The target is a phage protein from Cyanophyceae, or possibly one domain of it.

Target sequence: MKVGDLVRLKQPFRPTITSPETFYFGKVAGIIATESDPEVLVYLCNSDGSEIYVDELGYQAIYSFRLDEVEC

Starting antibody Fv, with its heavy chain (HC) and light chain (LC) each numbered sequentially: VH: DVQLVESGGGLVQPGGSRKLSCAASGFIIIDAGMHWVRQAPEKGLEWVAYIKKGSNALYYADTVKGRFTISRDNPKNTLFLQMTSLRSEDTAMYYCARGLEYDGRDIGAMAVWGAGTTVTVSS VL: DIQLTQSPASLAVSLGQRVTISCRASESADRDGESWVQWYQQKPGQPPKLLIYAASNLDSGVPARFSGSGSGTDFSLNIHPVEEDDIAMYFCQQSARFPFTFGGGTKLEIK

All structures and effects on binding described here were predicted by computer, not measured.

## Variant 1: HC Leu58

The first variant put tyrosine in place of HC Leu58, a CDR-H2 residue that packed against Ile62 in a target strand and shared a backbone hydrogen bond with it. It ranked lower than the starting design, which remained the reference, the best design so far. No reliable binding pose emerged, so one can only infer that the aromatic ring fitted less well than leucine.

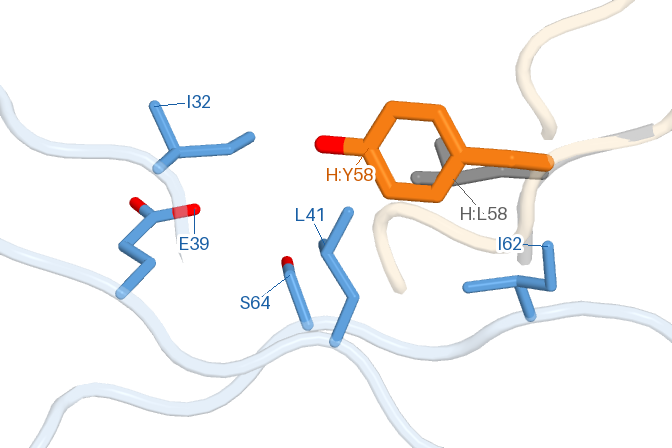
Tyrosine (orange) in place of HC Leu58 (gray), with target residues in blue, including Leu41, Ile62 and Ser64. Here and below, any dashes link polar atoms that lie close in one sampled model; the discussion ignores those that don't recur across predictions.

## Variant 2: HC Leu58 and LC Phe98

Glutamine in place of HC Leu58, the partner of target Ile62, was combined with aspartate in place of LC Phe98, which rested on target Leu57 and Tyr59 from CDR-L3. The pair came out behind in the prediction, and its pose was uncertain. Both replacements put polar groups at hydrophobic contacts, so either could have been responsible.

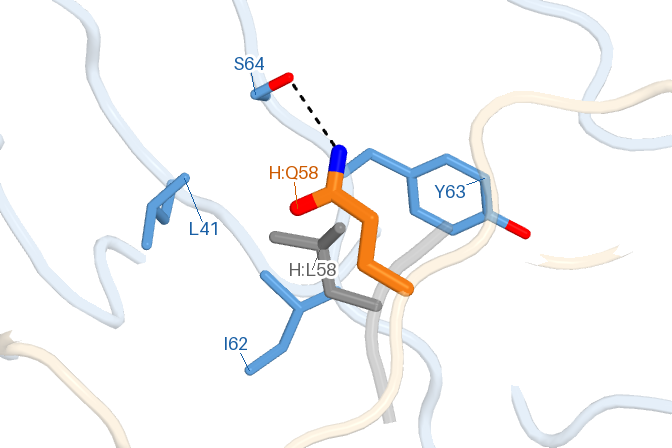
Glutamine in place of HC Leu58, near target Leu41, Ile62, Tyr63 and Ser64.

## Variant 3: HC Tyr59

In CDR-H2, HC Tyr59 hydrogen-bonded to target Asp55 and packed against target Tyr59 and Ala61. Phenylalanine in its place produced a large predicted loss. The complex could not be modelled with confidence, but these side chains differ only by a hydroxyl, which suggests that the bond to Asp55 was an important anchor.

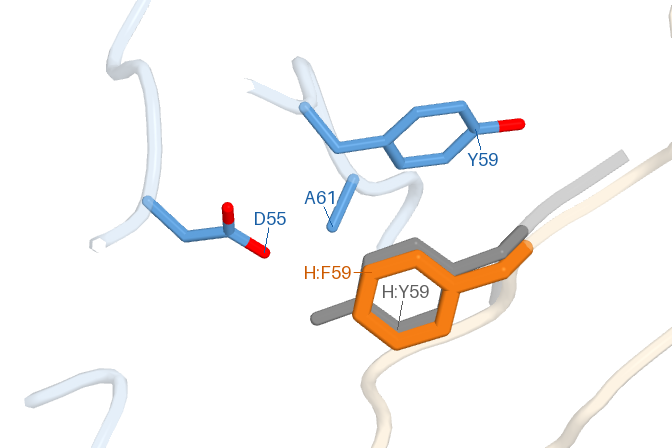
Phenylalanine in place of HC Tyr59, with target Asp55, Tyr59 and Ala61.

## Variant 4: LC Phe98

Next came methionine in place of LC Phe98, whose ring lay against target Leu57 and Tyr59. This was computed to be favorable and became the reference. Methionine kept that packing, and its backbone formed a hydrogen bond with the backbone of Leu57. A hydrophobic side chain without a rigid ring may have settled more easily against this target loop.

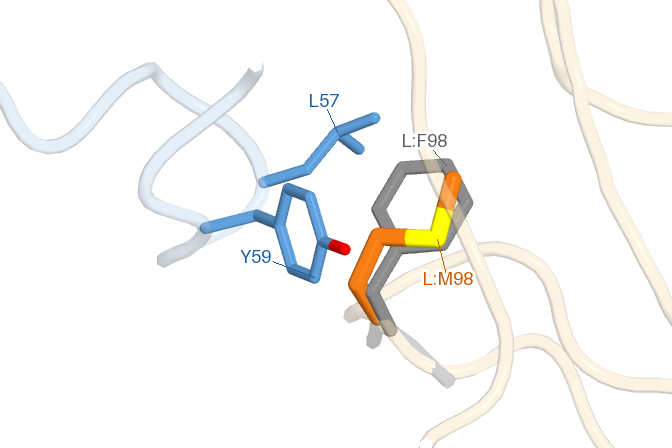
Methionine in place of LC Phe98, beside target Leu57 and Tyr59.

## Variant 5: HC Lys52

HC Lys52 in CDR-H2 formed a salt bridge with target Glu56. Arginine in its place was predicted to strengthen binding, and it joined LC Met98 in the reference. The salt bridge remained. Arginine spreads its charge over a broad group rich in hydrogen bond donors, which probably suited the adjacent target acids Asp55 and Glu56.

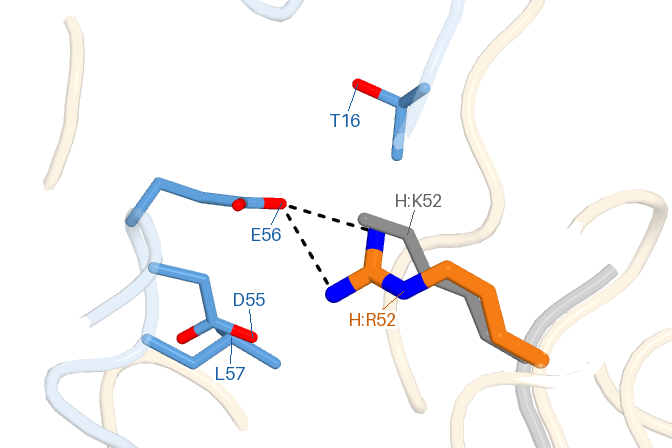
Arginine in place of HC Lys52, with target Thr16, Asp55, Glu56 and Leu57.

## Variant 6: LC Met98 and Phe100

This variant carried histidine in place of LC Met98 and tyrosine in place of LC Phe100. Both old CDR-L3 residues packed on target Leu57, and Met98 also had its backbone bond there and its contact with target Tyr59. The variant ranked far lower.

His98 kept the packing but lost the bond, while Tyr100 only grazed Leu57. LC Arg31 gained contact with Leu57, but HC Tyr59 lost it, and HC Lys65 lost a hydrogen bond to target Tyr43. Together, the more polar rings seem to have unsettled the fit around Leu57.

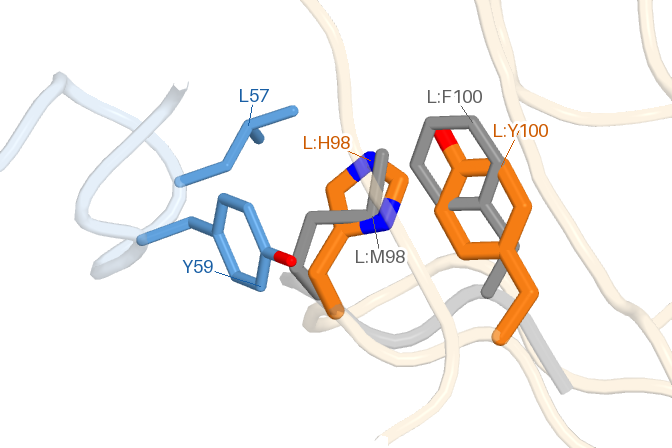
Histidine in place of LC Met98 and tyrosine in place of LC Phe100, near target Leu57 and Tyr59.

## Variant 7: LC Ala96

Glutamate in place of LC Ala96 altered a CDR-L3 position that lightly brushed target Glu56 and Leu57. The result was a predicted loss. Glu96 retained only a faint contact with Leu57. Its negative charge may have been unwelcome near the acidic loop, although no direct clash was evident.

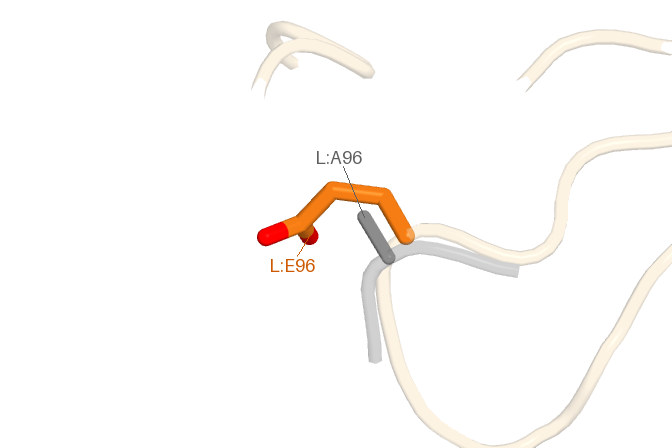
Glutamate in place of LC Ala96, with no target residue near enough to be drawn.

## Variant 8: LC Arg31

In the reference, LC Arg31 of CDR-L1 made only glancing contact with target Glu56 and Leu57. Glutamate in its place was computed to be unfavorable. Glu31 had no lasting contact with the target, though HC Asn56 gained a hydrogen bond to the backbone of target Ser64. Charge acts over a distance, so even a loosely placed arginine may have helped beside Glu56, where an acid would be repelled.

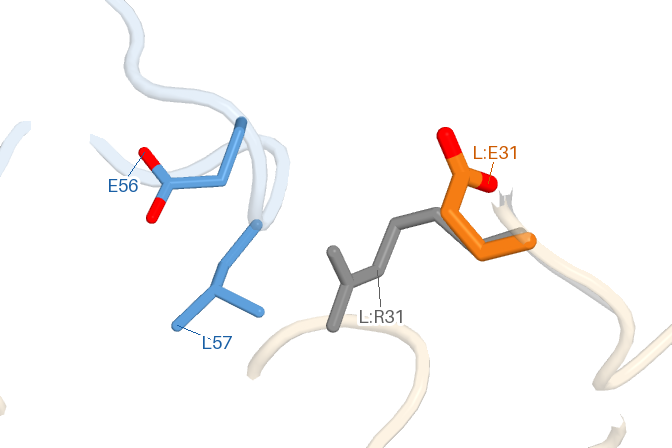
Glutamate in place of LC Arg31, with target Glu56 and Leu57.

## Variant 9: HC Asn56 and LC Ala96

Histidine in place of HC Asn56 in CDR-H2 came with proline in place of LC Ala96. The asparagine had skimmed target Ile62, Tyr63 and Ser64, and the alanine target Glu56 and Leu57. The combination ranked lower.

His56 packed on Ser64 and made a backbone hydrogen bond with it, but Pro96 hardly reached Leu57, and LC Phe100 lost its packing there. Proline may have distorted CDR-L3, though its effect could not be separated from that of histidine.

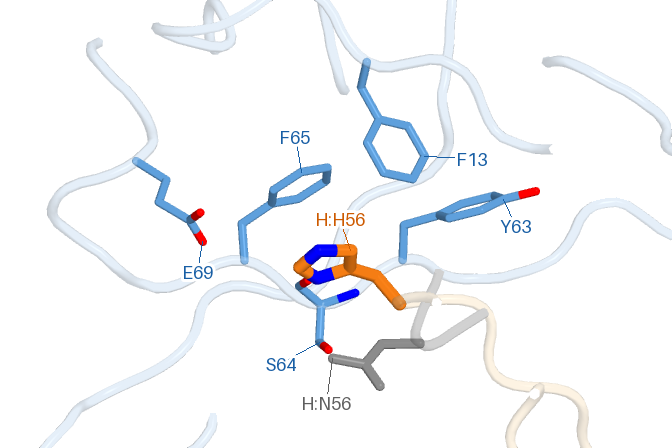
Histidine in place of HC Asn56, near target Phe13, Tyr63, Ser64 and Phe65.

## Variant 10: HC Asn56 and LC Phe100

Here threonine in place of HC Asn56, which lay loosely along target Ile62 to Ser64, was paired with tyrosine in place of LC Phe100, which packed on target Leu57. Predicted binding was essentially unchanged, and the reference stayed.

Thr56 packed on Ser64 and hydrogen-bonded to its backbone, while Tyr100 held on to Leu57. Tyrosine was therefore tolerable in this setting, which hints that His98, alone or in combination, was the trouble in variant 6.

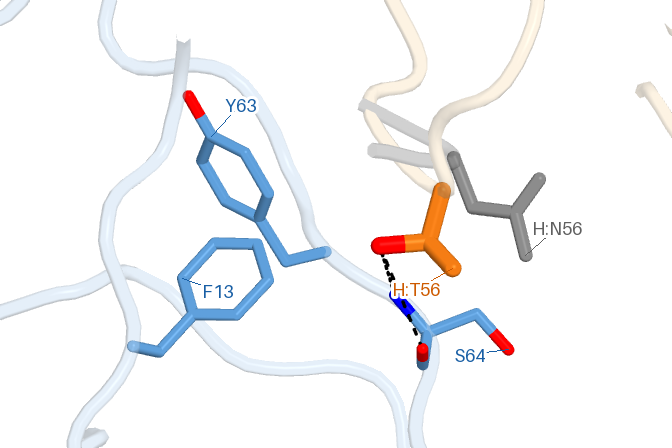
Threonine in place of HC Asn56, with target Phe13, Tyr63 and Ser64.

## Variant 11: HC Lys53 and LC Arg97

Histidine in place of HC Lys53 in CDR-H2 accompanied lysine in place of LC Arg97 in CDR-L3. Lys53 had no stable contact with the target, and Arg97 only brushed target Leu57. The pair came out ahead in the prediction, and both were carried into the reference.

The new residues were just as peripheral, and framework residue HC Thr69 lost its packing on target Ile32. The contacts did not explain the gain, and neither replacement could be credited alone.

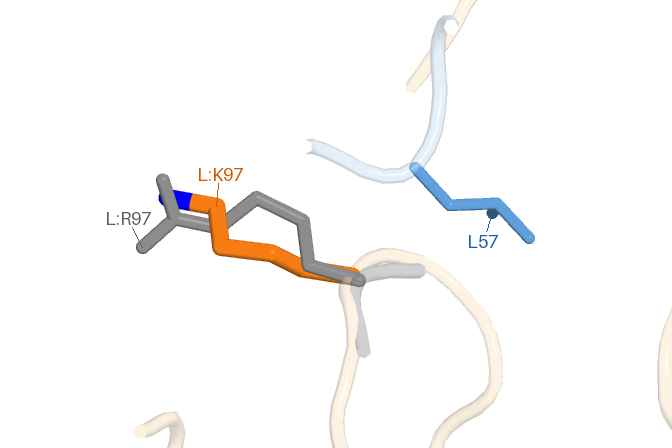
Lysine in place of LC Arg97, near target Leu57.

## Variant 12: LC Met98

Phenylalanine in place of LC Met98 restored the starting residue where methionine packed on target Leu57 and Tyr59 and bonded to the Leu57 backbone. It was predicted to weaken binding. This time phenylalanine made the same contacts, backbone bond included. Methionine's advantage therefore probably lay in the fit of its side chain more than in that bond.

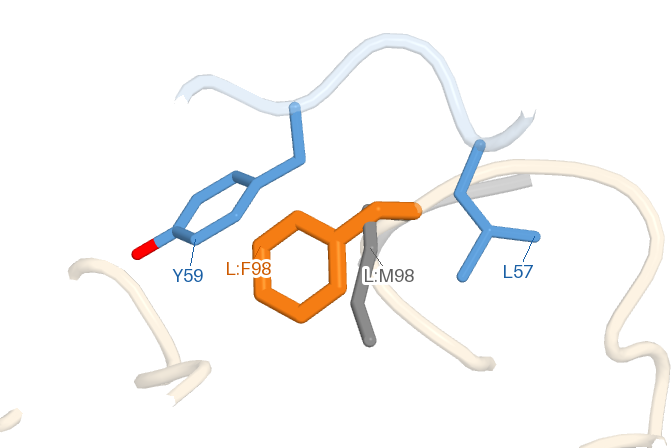
Phenylalanine in place of LC Met98, against target Leu57 and Tyr59.

## Variant 13: HC Ser55 and Leu58

This variant had alanine in place of HC Ser55, which packed on target Pro15, and glutamate in place of HC Leu58, which packed on and bonded to target Ile62. It fell far behind in the prediction.

Ala55 made only slight contact with Pro15, and Glu58 kept the backbone bond to Ile62 but lost the packing. A charge on that hydrophobic surface was a plausible cause, although both CDR-H2 replacements may have contributed.

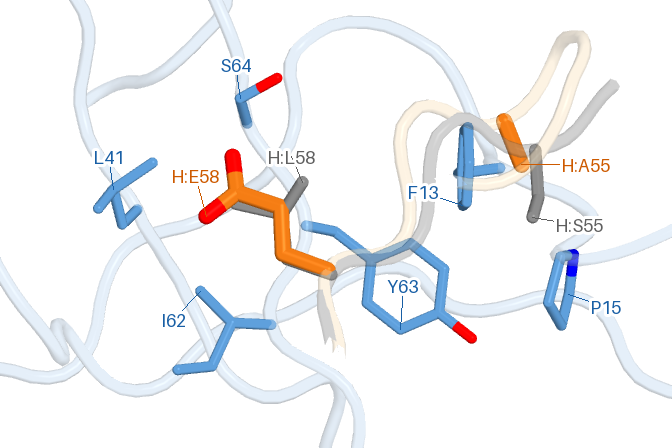
Glutamate in place of HC Leu58 and alanine in place of HC Ser55, with target residues including Pro15, Leu41 and Ile62.

## Variant 14: HC Arg52

By now HC Arg52 formed salt bridges with both Asp55 and Glu56 of the target. Tyrosine in its place was computed to be strongly unfavorable. Tyr52 found no steady partner, and LC Asp32 ended up close to the like charge of Glu56. Removing the positive charge apparently cost an attraction and let in a repulsion.

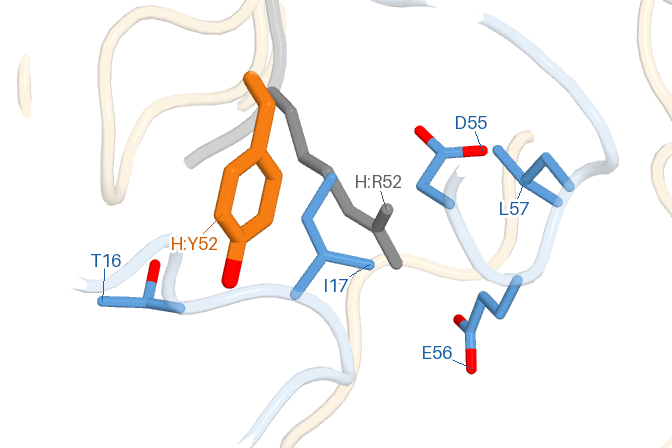
Tyrosine in place of HC Arg52, with target residues including Asp55, Glu56 and Leu57.

## Variant 15: HC Ser55 and LC Arg31

Aspartate in place of HC Ser55 was tried with histidine in place of LC Arg31. The serine rested on target Pro15, and the arginine now packed against target Glu56. Together they gave a predicted loss.

HC Asp55 packed on target Pro15, Thr16 and Tyr63 and hydrogen-bonded to Tyr63, and HC Thr69 regained target Ile32. His31, however, scarcely touched Glu56. Losing positive charge there may have outweighed the added contacts, or the new aspartate may itself have been costly.

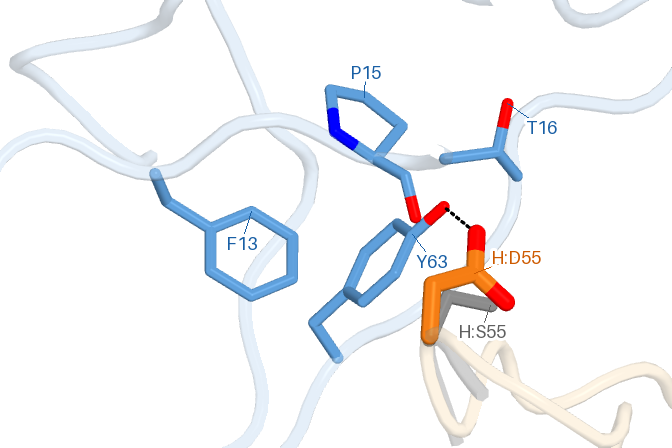
Aspartate in place of HC Ser55, with target Phe13, Pro15, Thr16 and Tyr63.

## Variant 16: HC Leu58 and Tyr59

This variant put tryptophan in place of both HC Leu58 and HC Tyr59. The leucine held target Ile62, while the tyrosine bonded to target Asp55 and packed on target Leu57, Tyr59 and Ala61. The design ranked much lower and yielded no dependable pose. The bulky rings may have crowded the strand, and the hydroxyl that reached Asp55 was gone.

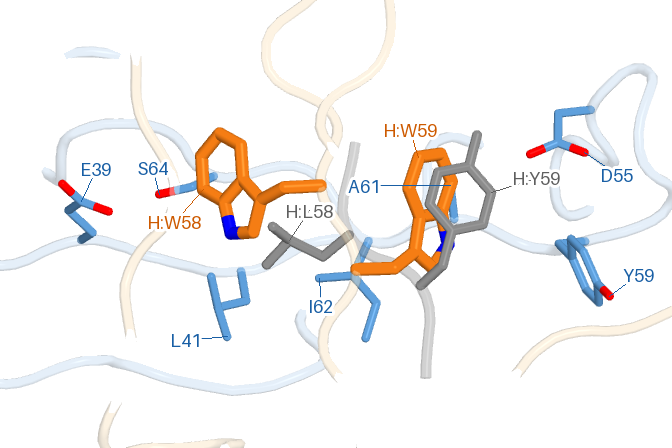
Tryptophan in place of both HC Leu58 and HC Tyr59, with target residues including Asp55, Tyr59, Ala61 and Ile62.

## Variant 17: LC Met98

Valine in place of LC Met98 shortened the side chain lying on target Leu57 and Tyr59, at the site of the backbone bond to Leu57. It came out about level in the prediction, so methionine stayed. Valine preserved those contacts, although HC Ser55 lost its packing on target Pro15. Aliphatic character seemed to matter more here than length.

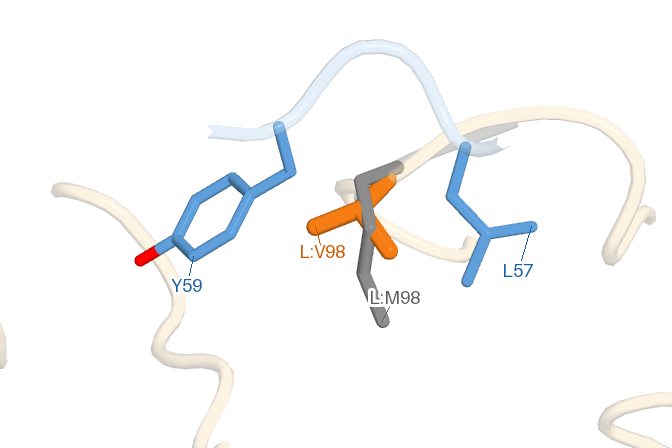
Valine in place of LC Met98, beside target Leu57 and Tyr59.

## What the predictions favor

The best design was variant 11, with arginine in place of HC Lys52, histidine in place of HC Lys53, lysine in place of LC Arg97 and methionine in place of LC Phe98. It ranked far higher than the start, and its interface was predicted with confidence.

Final sequence: VH: DVQLVESGGGLVQPGGSRKLSCAASGFIIIDAGMHWVRQAPEKGLEWVAYIRHGSNALYYADTVKGRFTISRDNPKNTLFLQMTSLRSEDTAMYYCARGLEYDGRDIGAMAVWGAGTTVTVSS VL: DIQLTQSPASLAVSLGQRVTISCRASESADRDGESWVQWYQQKPGQPPKLLIYAASNLDSGVPARFSGSGSGTDFSLNIHPVEEDDIAMYFCQQSAKMPFTFGGGTKLEIK

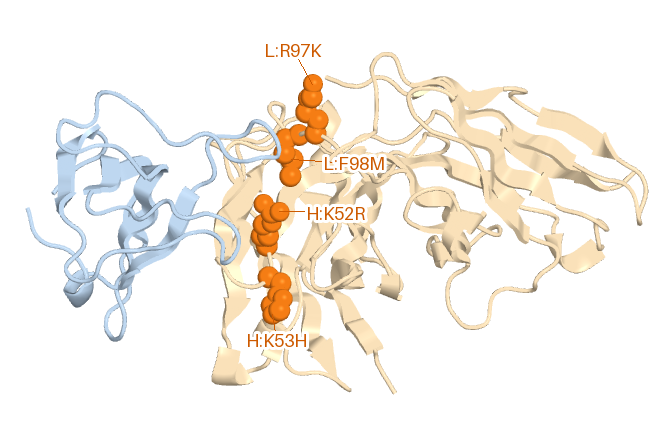
The final complex, with the target in pale blue, the binder in pale orange and the side chains that differ from the start as orange spheres.

At the target's acidic Asp55 and Glu56, the predictions favor positive charge, with arginine best among the residues tried at HC 52 and LC 31. They also favor tyrosine at HC 59, whose hydroxyl reaches Asp55. Acids at nearby LC 31 or LC 96 are best avoided.

At target Leu57 and Tyr59, they favor methionine or valine over phenylalanine at LC 98, with an aromatic ring at LC 100 covering Leu57. Designs with histidine or aspartate at LC 98 ranked lower, though each carried another replacement.

Along the target strand, the modelled interface rests on leucine at HC 58, which pairs with the backbone of Ile62 and packs on it, supported by HC Tyr60 on Ile62 and HC Ala57 on Tyr63. Every design with an aromatic, polar or charged residue at HC 58 fell behind. Extra contacts from HC 55 or HC 56 brought no net gain in the pairs tried, so the predictions favor keeping the charge pairing and snug hydrophobic packing ahead of adding contacts at the rim.